# Mutating a minibinder against a plant SUMO

Target, small ubiquitin-related modifier (SUMO) from Streptophyta: MSGAAIGEEEKKSANDQSDHINLKVKSQDGNEVFFRIKRSTQLKKLMKAYCDRLSVNFNAIAFLFDDCRLKAEQTPDELEMEDGDEIDAMLHQTGGTTL

Starting binder, a 93-residue minibinder: NKEKEKLLKEIIKLMEEFRKEVDKAKESGDFSKSFAKIERIADKLMKKISQFAKAAGKKIPYDRLVIVFDDDDEDLLEDLYKELEELIEELTQ

Predicted starting complex, target first:
Amino acid sequence: MSGAAIGEEEKKSANDQSDHINLKVKSQDGNEVFFRIKRSTQLKKLMKAYCDRLSVNFNAIAFLFDDCRLKAEQTPDELEMEDGDEIDAMLHQTGGTTL
Amino acid sequence: NKEKEKLLKEIIKLMEEFRKEVDKAKESGDFSKSFAKIERIADKLMKKISQFAKAAGKKIPYDRLVIVFDDDDEDLLEDLYKELEELIEELTQ
Repeated sequence: MSGAAIGEEEKKSANDQSDHINLKVKSQDGNEVFFRIKRSTQLKKLMKAYCDRLSVNFNAIAFLFDDCRLKAEQTPDELEMEDGDEIDAMLHQTGGTTL
Repeated sequence: NKEKEKLLKEIIKLMEEFRKEVDKAKESGDFSKSFAKIERIADKLMKKISQFAKAAGKKIPYDRLVIVFDDDDEDLLEDLYKELEELIEELTQ
């Protein structure tokens, strides 16, 4: 019963109907950061946390989901995001100043 | 191995801090005062766990997990604490 963690965890997750999902933010250099976030939380918190941890300006990164630029006030629910979905983090200006 | 032992001590200390803040939030019923602190502790924890795993020659499911809290996320905090305990136990086997 408790040996196959993946199978057992999926069963628990499906049963609890969690308001939280895990999103992967993938940078151009291949760095990946996973965010656990509530479906109703504005993505501004995710964007701010990402930029703070990379020591870049909040406005220096464009976040893309399904090739559409995310806006700070949007939520995972509004965009119908699901657990395991990916967000691309891209610099606004290539080769420019990043601070 | 001094590096692994130092990292493990730091991880244990951070887990204790995490537990304390979760308990405070549960008793007060006001998670908003604790959100920023718990997020910072979790971030430090994941950084140290990643360093420990690399020093132990083990892989973890994700390099870095950042938790973004909103309002009353008590269940998330308890589930996260349990997940971190299990991860640390696995890495120290």

The site lay where a target strand, Glu32 to Lys38, ran alongside a helix bearing Lys45, Leu46, Ala49 and Arg53. It also took in His20, Asn22 and Lys24 on a neighbouring strand and Thr41 in a loop. The starting binder paired its own strand with the target's, forming backbone hydrogen bonds through Arg64, Val66 and Val68, with flanking loops and helices on either side.

All structures and binding effects described here were computed, not measured. Each variant was built on the incumbent, the best design up to that point, and compared with it. Mutations always refer to the binder.

## 1. p.Asp70Gln

With p.Asp70Gln, the variant scored below the starting design. Asp70, in the loop after the binder's strand, had hydrogen-bonded to target Thr41. Glutamine can also form hydrogen bonds, but it is longer and neutral, and may have suited this lysine-flanked spot less well. The variant could not be placed reliably on the target, so its contacts were unknown.

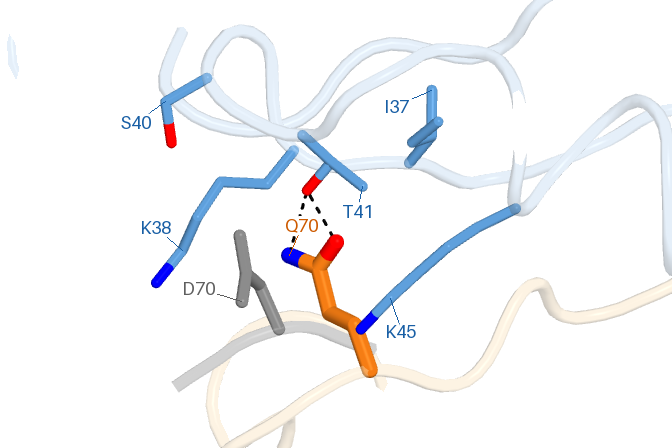
p.Asp70Gln near target Lys38, Thr41 and Lys45, with the old side chain gray, the new one orange and target residues blue. Throughout, dashed lines are the polar contacts of just the one model drawn; the text counts only contacts that most of the models share.

## 2. p.Ile67Leu and p.Glu83Gln

The pair p.Ile67Leu and p.Glu83Gln gave a predicted loss. Binder Ile67, in the strand, had only grazed target Arg36, whereas Glu83, in the third helix, had formed a salt bridge with it. Glutamine removed the charge that bridge required, and leucine is less inclined than isoleucine to form a strand. No dependable model of the complex emerged, and either change could have been responsible.

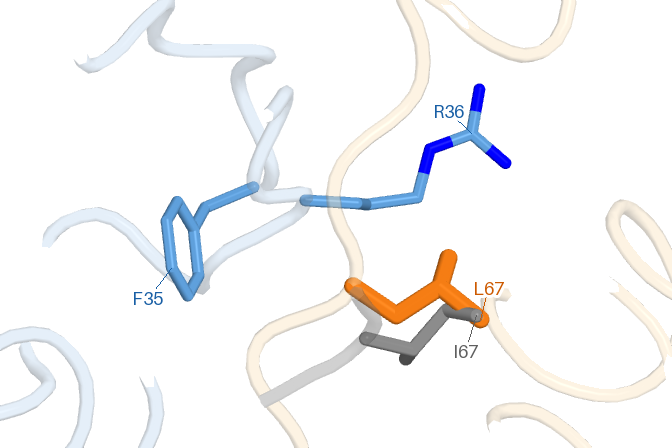
p.Ile67Leu laid onto the earlier design's pose, beside target Phe35 and Arg36.

## 3. p.Asp63Arg

The modelled interaction got stronger with p.Asp63Arg, which became the incumbent. Asp63, in the loop before the binder's strand, had made no lasting target contact. Arginine formed a salt bridge with target Glu32 and lay against Phe34, which plausibly outweighed its closeness to the positive target Lys24.

The binder also shifted. Its Asp79 gained a hydrogen bond to target His20, and its Leu80 settled against target Arg36. Meanwhile, binder Asp43 and Tyr62 lost their respective contacts with target Arg53 and Phe34.

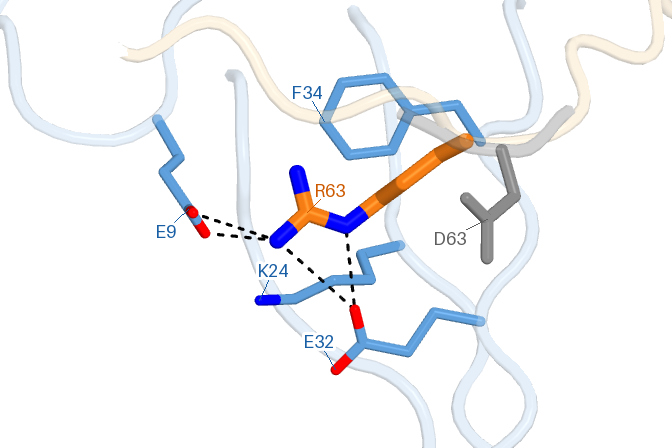
p.Asp63Arg with target Glu9, Lys24, Glu32 and Phe34.

## 4. p.Met46Asn and p.Ile60Asn

Together, p.Met46Asn and p.Ile60Asn scored far below the incumbent. Binder Met46, in the second helix, had rested on Ile6 near the target's N-terminus, and the loop residue Ile60 on target Gly7. Two polar asparagines could have spoiled these nonpolar contacts or the binder's own packing. The binding geometry became uncertain, and the two effects could not be separated.

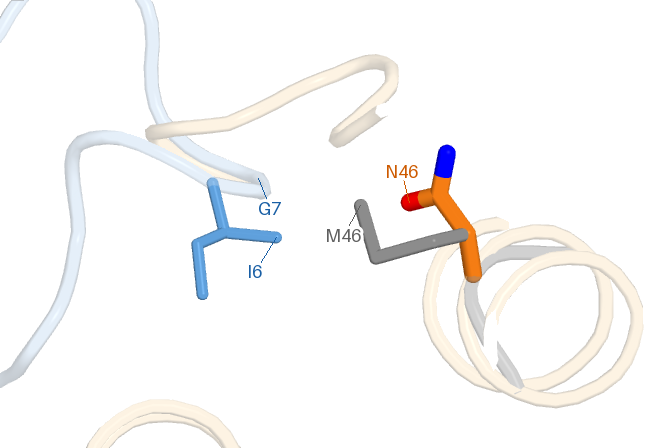
p.Met46Asn laid onto the earlier design's pose, near target Ile6 and Gly7.

## 5. p.Leu65Gln

A large predicted loss followed p.Leu65Gln. In the binder's strand, Leu65 had packed against the ring of target Phe34. Glutamine has a similar size but a polar tip, probably a poor substitute against that hydrophobic surface. The variant had no trustworthy bound arrangement to confirm this.

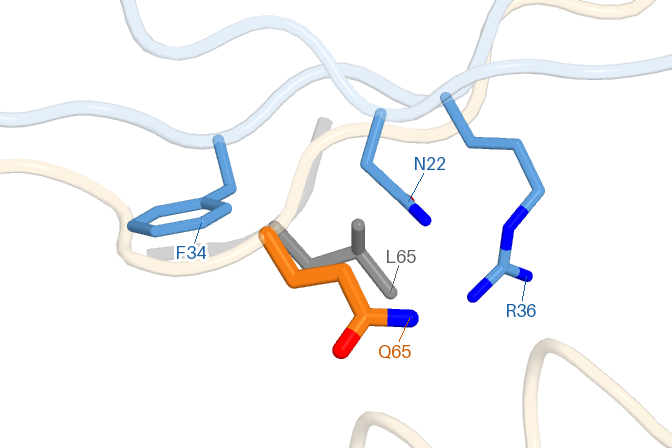
p.Leu65Gln with target Asn22, Phe34 and Arg36.

## 6. p.Asp79Ser

The variant carrying p.Asp79Ser scored far above the incumbent and replaced it. On the binder's third helix, Asp79 had hydrogen-bonded to target His20, while serine bonded to target Arg36 instead. A small, neutral hydroxyl may have fitted more easily here, and may have eased repulsion on an already acidic helix. The exchange of partners alone did not explain so large a predicted gain.

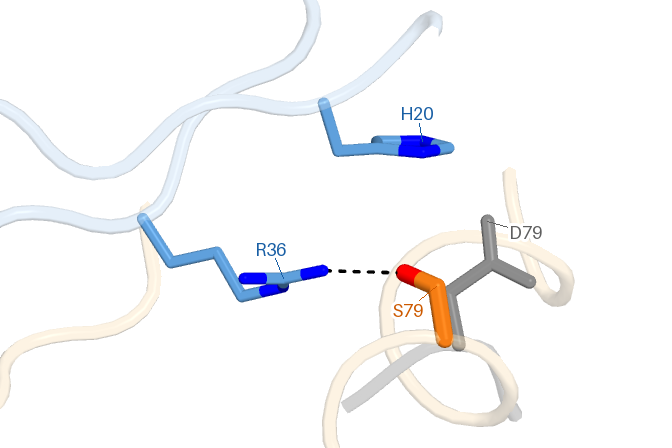
p.Asp79Ser with target His20 and Arg36.

## 7. p.Asp70Gln

On the new incumbent, p.Asp70Gln made the modelled interaction much weaker. Binder Asp70 now formed a salt bridge with target Lys45, besides hydrogen-bonding to and touching Thr41. Glutamine kept the Thr41 contacts and leaned against Lys45, but the bridge was gone, as was a backbone hydrogen bond from binder Leu76 to target Arg36. Hydrogen bonding apparently could not stand in for the negative charge.

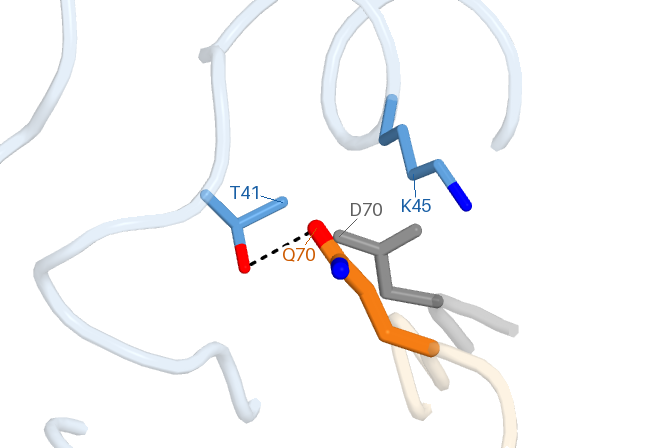
p.Asp70Gln with target Thr41 and Lys45.

## 8. p.Arg64Thr and p.Lys82Arg

Combining p.Arg64Thr with p.Lys82Arg produced a large predicted loss. At binder loop position 64, threonine preserved the backbone pairing with target Phe34 and the packing against Val33 and Arg53. It lacked arginine's hydrogen bond to the backbone of target Arg53, and binder Glu39 also lost its salt bridge to that residue. Position 82, in the third helix, stayed clear of the target. The contacts pointed toward the shorter side chain at 64, though neither mutation was tested alone.

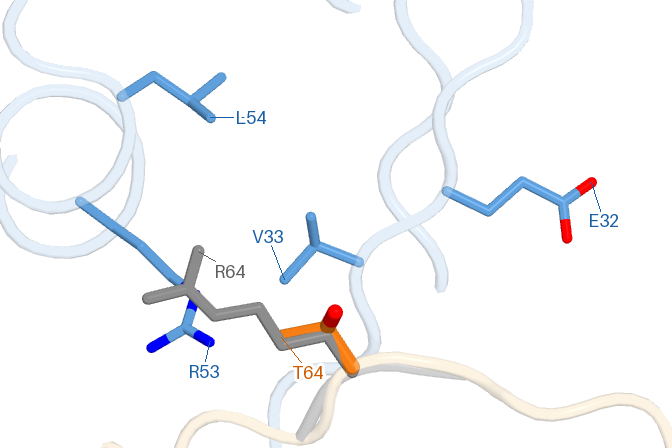
p.Arg64Thr with target Glu32, Val33, Arg53 and Leu54.

## 9. p.Leu87Met

The p.Leu87Met variant scored below the incumbent. Neither side chain at this position in the binder's third helix held a steady target contact. Elsewhere, binder Tyr62 replaced Arg63 against target Phe34. The more flexible methionine may have altered packing within the binder, but the contacts offered no direct explanation.

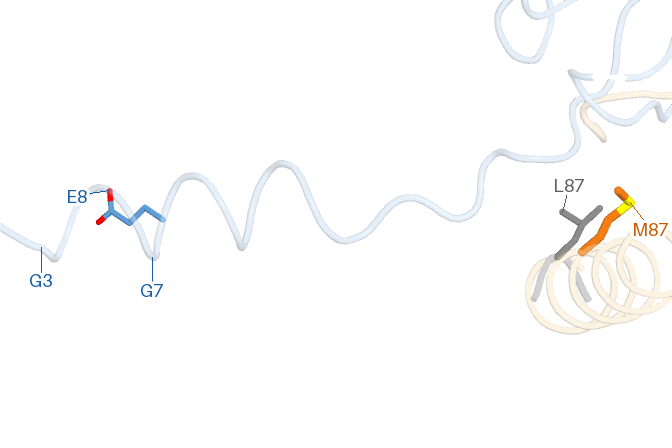
p.Leu87Met near target Gly3, Gly7 and Glu8.

## 10. p.Leu76Tyr

With p.Leu76Tyr, the modelled interaction got far weaker. Leu76, early in the binder's third helix, had nestled among target His20, Arg36 and Ile37, with backbone hydrogen bonds to His20 and Arg36. A bulky, rigid tyrosine probably did not fit so close a space. That remained an inference, since the variant's position on the target was unresolved.

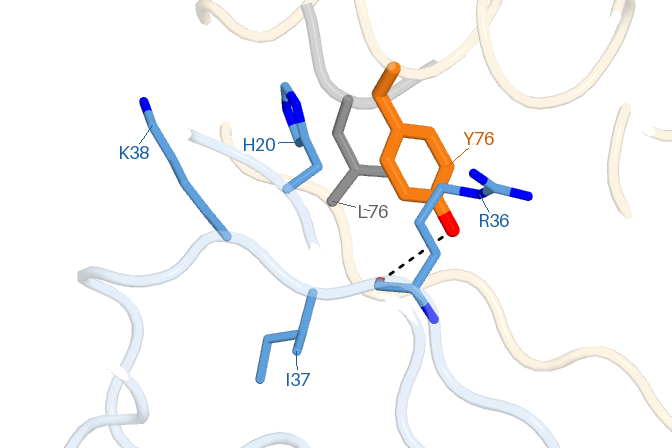
p.Leu76Tyr with target His20, Arg36, Ile37 and Lys38.

## 11. p.Leu80Glu

Introducing p.Leu80Glu brought a large predicted loss. Binder Leu80, one helical turn beyond Leu76, had packed against target Arg36. Glutamate might seem a natural partner for arginine, but arginine also has a nonpolar stem against which leucine can rest. Losing that packing, or adding a charge beside binder Glu83, may explain why no convincing complex was obtained.

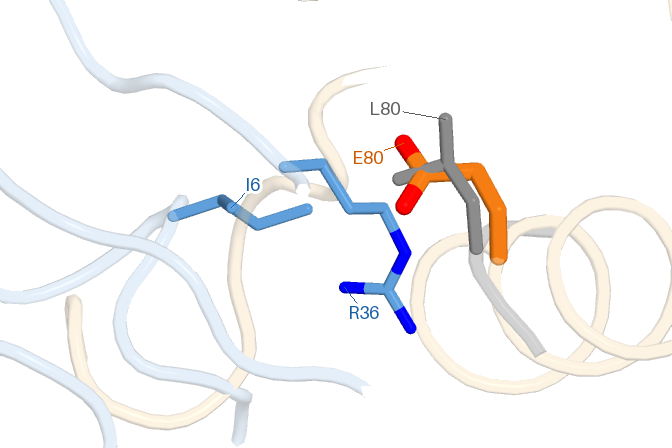
p.Leu80Glu laid onto the earlier design's pose, with target Ile6 and Arg36.

## 12. p.Glu86Lys

The charge reversal p.Glu86Lys scored below the incumbent. Position 86, in the binder's third helix, had no persistent target contact before or after. Binder Asp43, Tyr62 and Leu65 gained contacts with target Arg53, Phe34 and Arg36, respectively. However, binder Arg63 left target Phe34, and binder Leu76 lost its backbone bond to target Arg36. These mixed, indirect changes did not clearly account for the result.

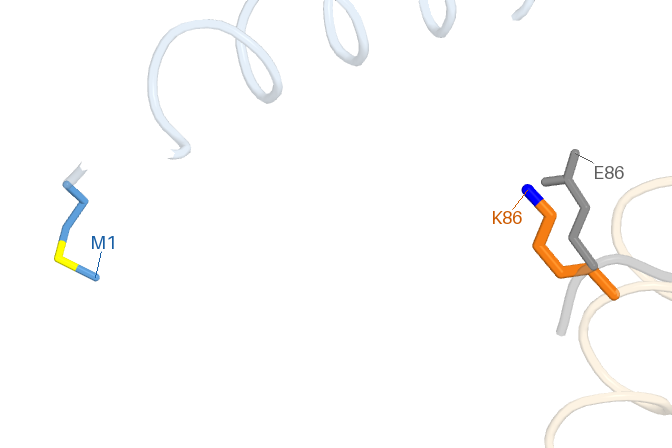
p.Glu86Lys near target Met1.

## 13. p.Glu39Arg and p.Leu87Ala

The modelled interaction weakened sharply with p.Glu39Arg and p.Leu87Ala. Glu39, in the binder's second helix, had formed a salt bridge with target Arg53, so arginine would have turned attraction into repulsion. Binder Leu87 had no regular target contact, but alanine could have left a gap in the binder's own packing. The variant lacked a well-defined placement, and both mutations remained suspects.

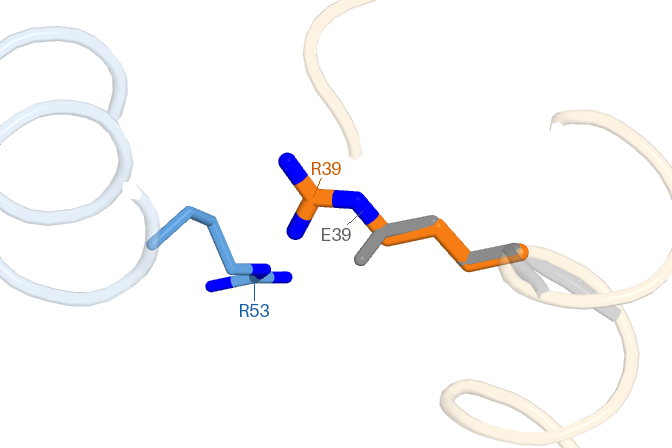
p.Glu39Arg laid onto the earlier design's pose, beside target Arg53.

## 14. p.Asp71Glu

The predicted interaction was essentially unchanged by p.Asp71Glu, and the incumbent stayed. Binder Asp71, in a loop, had just brushed target Lys45, and glutamate made no sustained contact. Binder Asp73 gained packing against target Lys38 and binder Ser79 a hydrogen bond to target His20, while binder Leu76 lost its backbone bond to target Arg36. This peripheral position seemed to accept either acid.

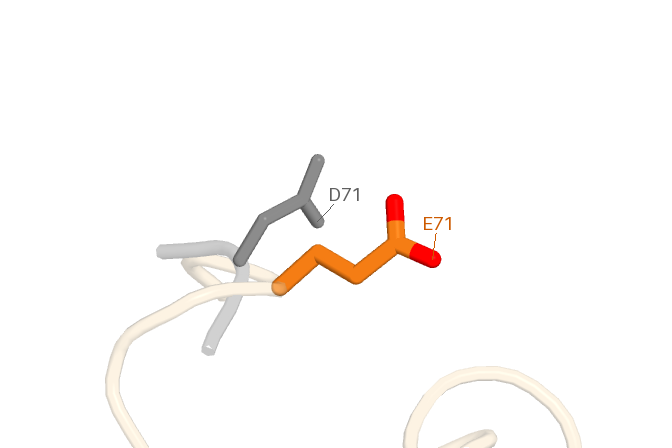
p.Asp71Glu, with no target residue close enough to be drawn.

## 15. p.Asp70Thr

The p.Asp70Thr variant scored far below the incumbent. Threonine still touched target Thr41, but lost both aspartate's hydrogen bond to it and the salt bridge to target Lys45. A short neutral side chain and a longer one had now both fared poorly here, which suggested that the carboxylate mattered more than length alone.

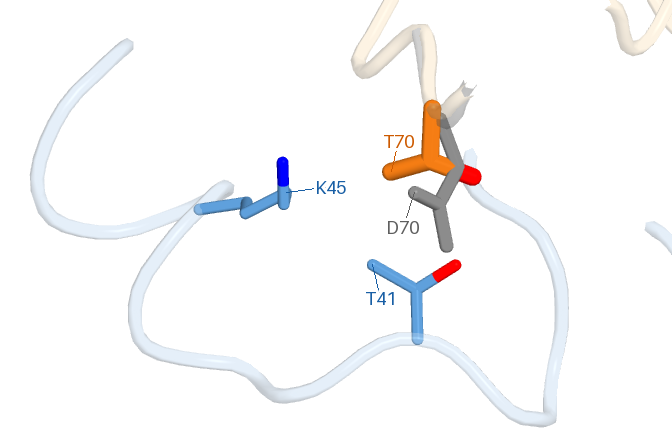
p.Asp70Thr with target Thr41 and Lys45.

## 16. p.Asp75Glu and p.Lys82Arg

A predicted gain came from p.Asp75Glu with p.Lys82Arg, and both were carried forward in the new incumbent. In the binder's third helix, Asp75 had scarcely reached target His20, whereas the longer glutamate packed against it. Position 82 again made no steady target contact. The extra reach at 75 was a plausible cause, as was glutamate's greater preference for helices, but a contribution from Arg82 could not be excluded.

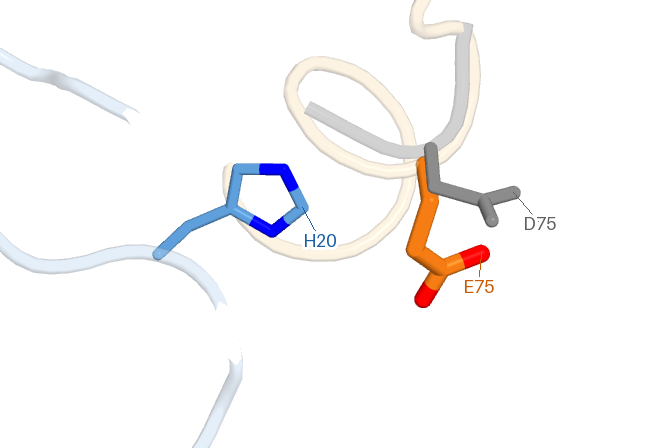
p.Asp75Glu beside target His20.

## 17. p.Arg63Met and p.Leu80Met

Pairing p.Arg63Met with p.Leu80Met left the modelled interaction much weaker. Binder Arg63 had packed against target Glu32 and Phe34 and formed a salt bridge with Glu32. Methionine would have removed that bridge along with any repulsion from target Lys24. At binder position 80, it replaced the branched leucine that lay on target Arg36. The complex could not be modelled with confidence, and the loss could not be assigned to either mutation.

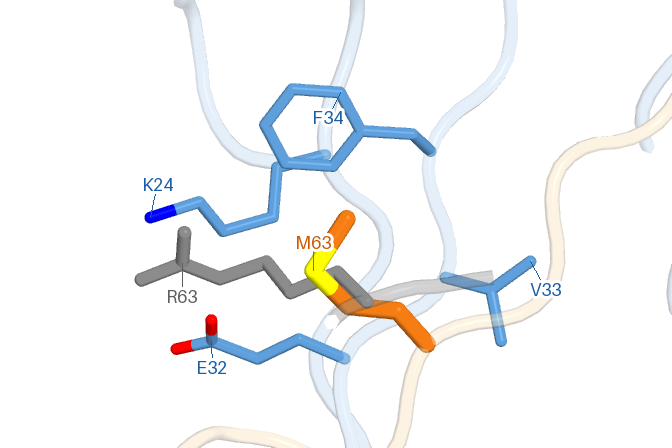
p.Arg63Met with target Lys24, Glu32, Val33 and Phe34.

## The final design and what the target favored

The best design was variant 16, which carried p.Asp63Arg, p.Asp75Glu, p.Asp79Ser and p.Lys82Arg. It scored far above the starting binder, with a confidently predicted interface.

Final binder: NKEKEKLLKEIIKLMEEFRKEVDKAKESGDFSKSFAKIERIADKLMKKISQFAKAAGKKIPYRRLVIVFDDDDEELLESLYRELEELIEELTQ

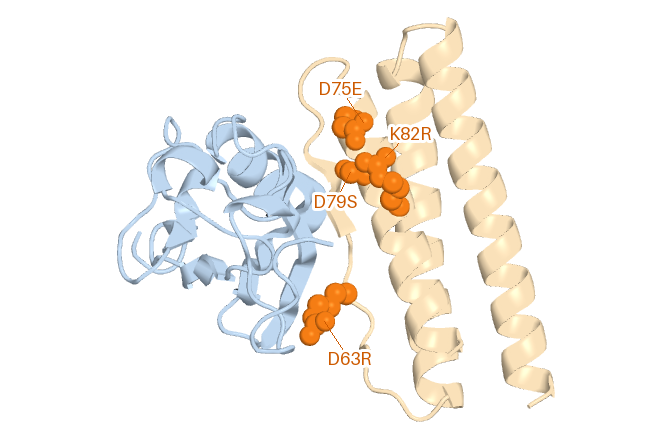
The whole final complex, with the target pale blue, the binder pale orange and side chains that differ from the start as orange spheres.

The predictions favored a binder strand paired with the backbone of target Phe34 and Arg36 through positions 64, 66 and 68, and carrying hydrophobic side chains. Binder Leu65 covered target Phe34. Binder Val66 and Val68, which were never mutated, lay between the target's strand and helix, against residues including Phe35, Ile37 and Leu46.

Around that strand, the models favored matched charges: binder Arg63 opposite target Glu32, and binder Asp70 opposite target Lys45 and Thr41. Binder Glu39 and Glu83 paired with target Arg53 and Arg36, and binder Arg64 reached the backbone of target Arg53, although these three were only changed alongside other positions.

Against target His20 and Arg36, the predictions favored a close-fitting helix, with leucines at 76 and 80, a small serine at 79 and possibly the longer glutamate at 75. They disfavored a neutral residue at 70, a polar one at 65, an aromatic ring at 76 and an acid at 79 or 80. Even positions 86 and 87, which had no steady target contact, were predicted to do better with their original glutamate and leucine.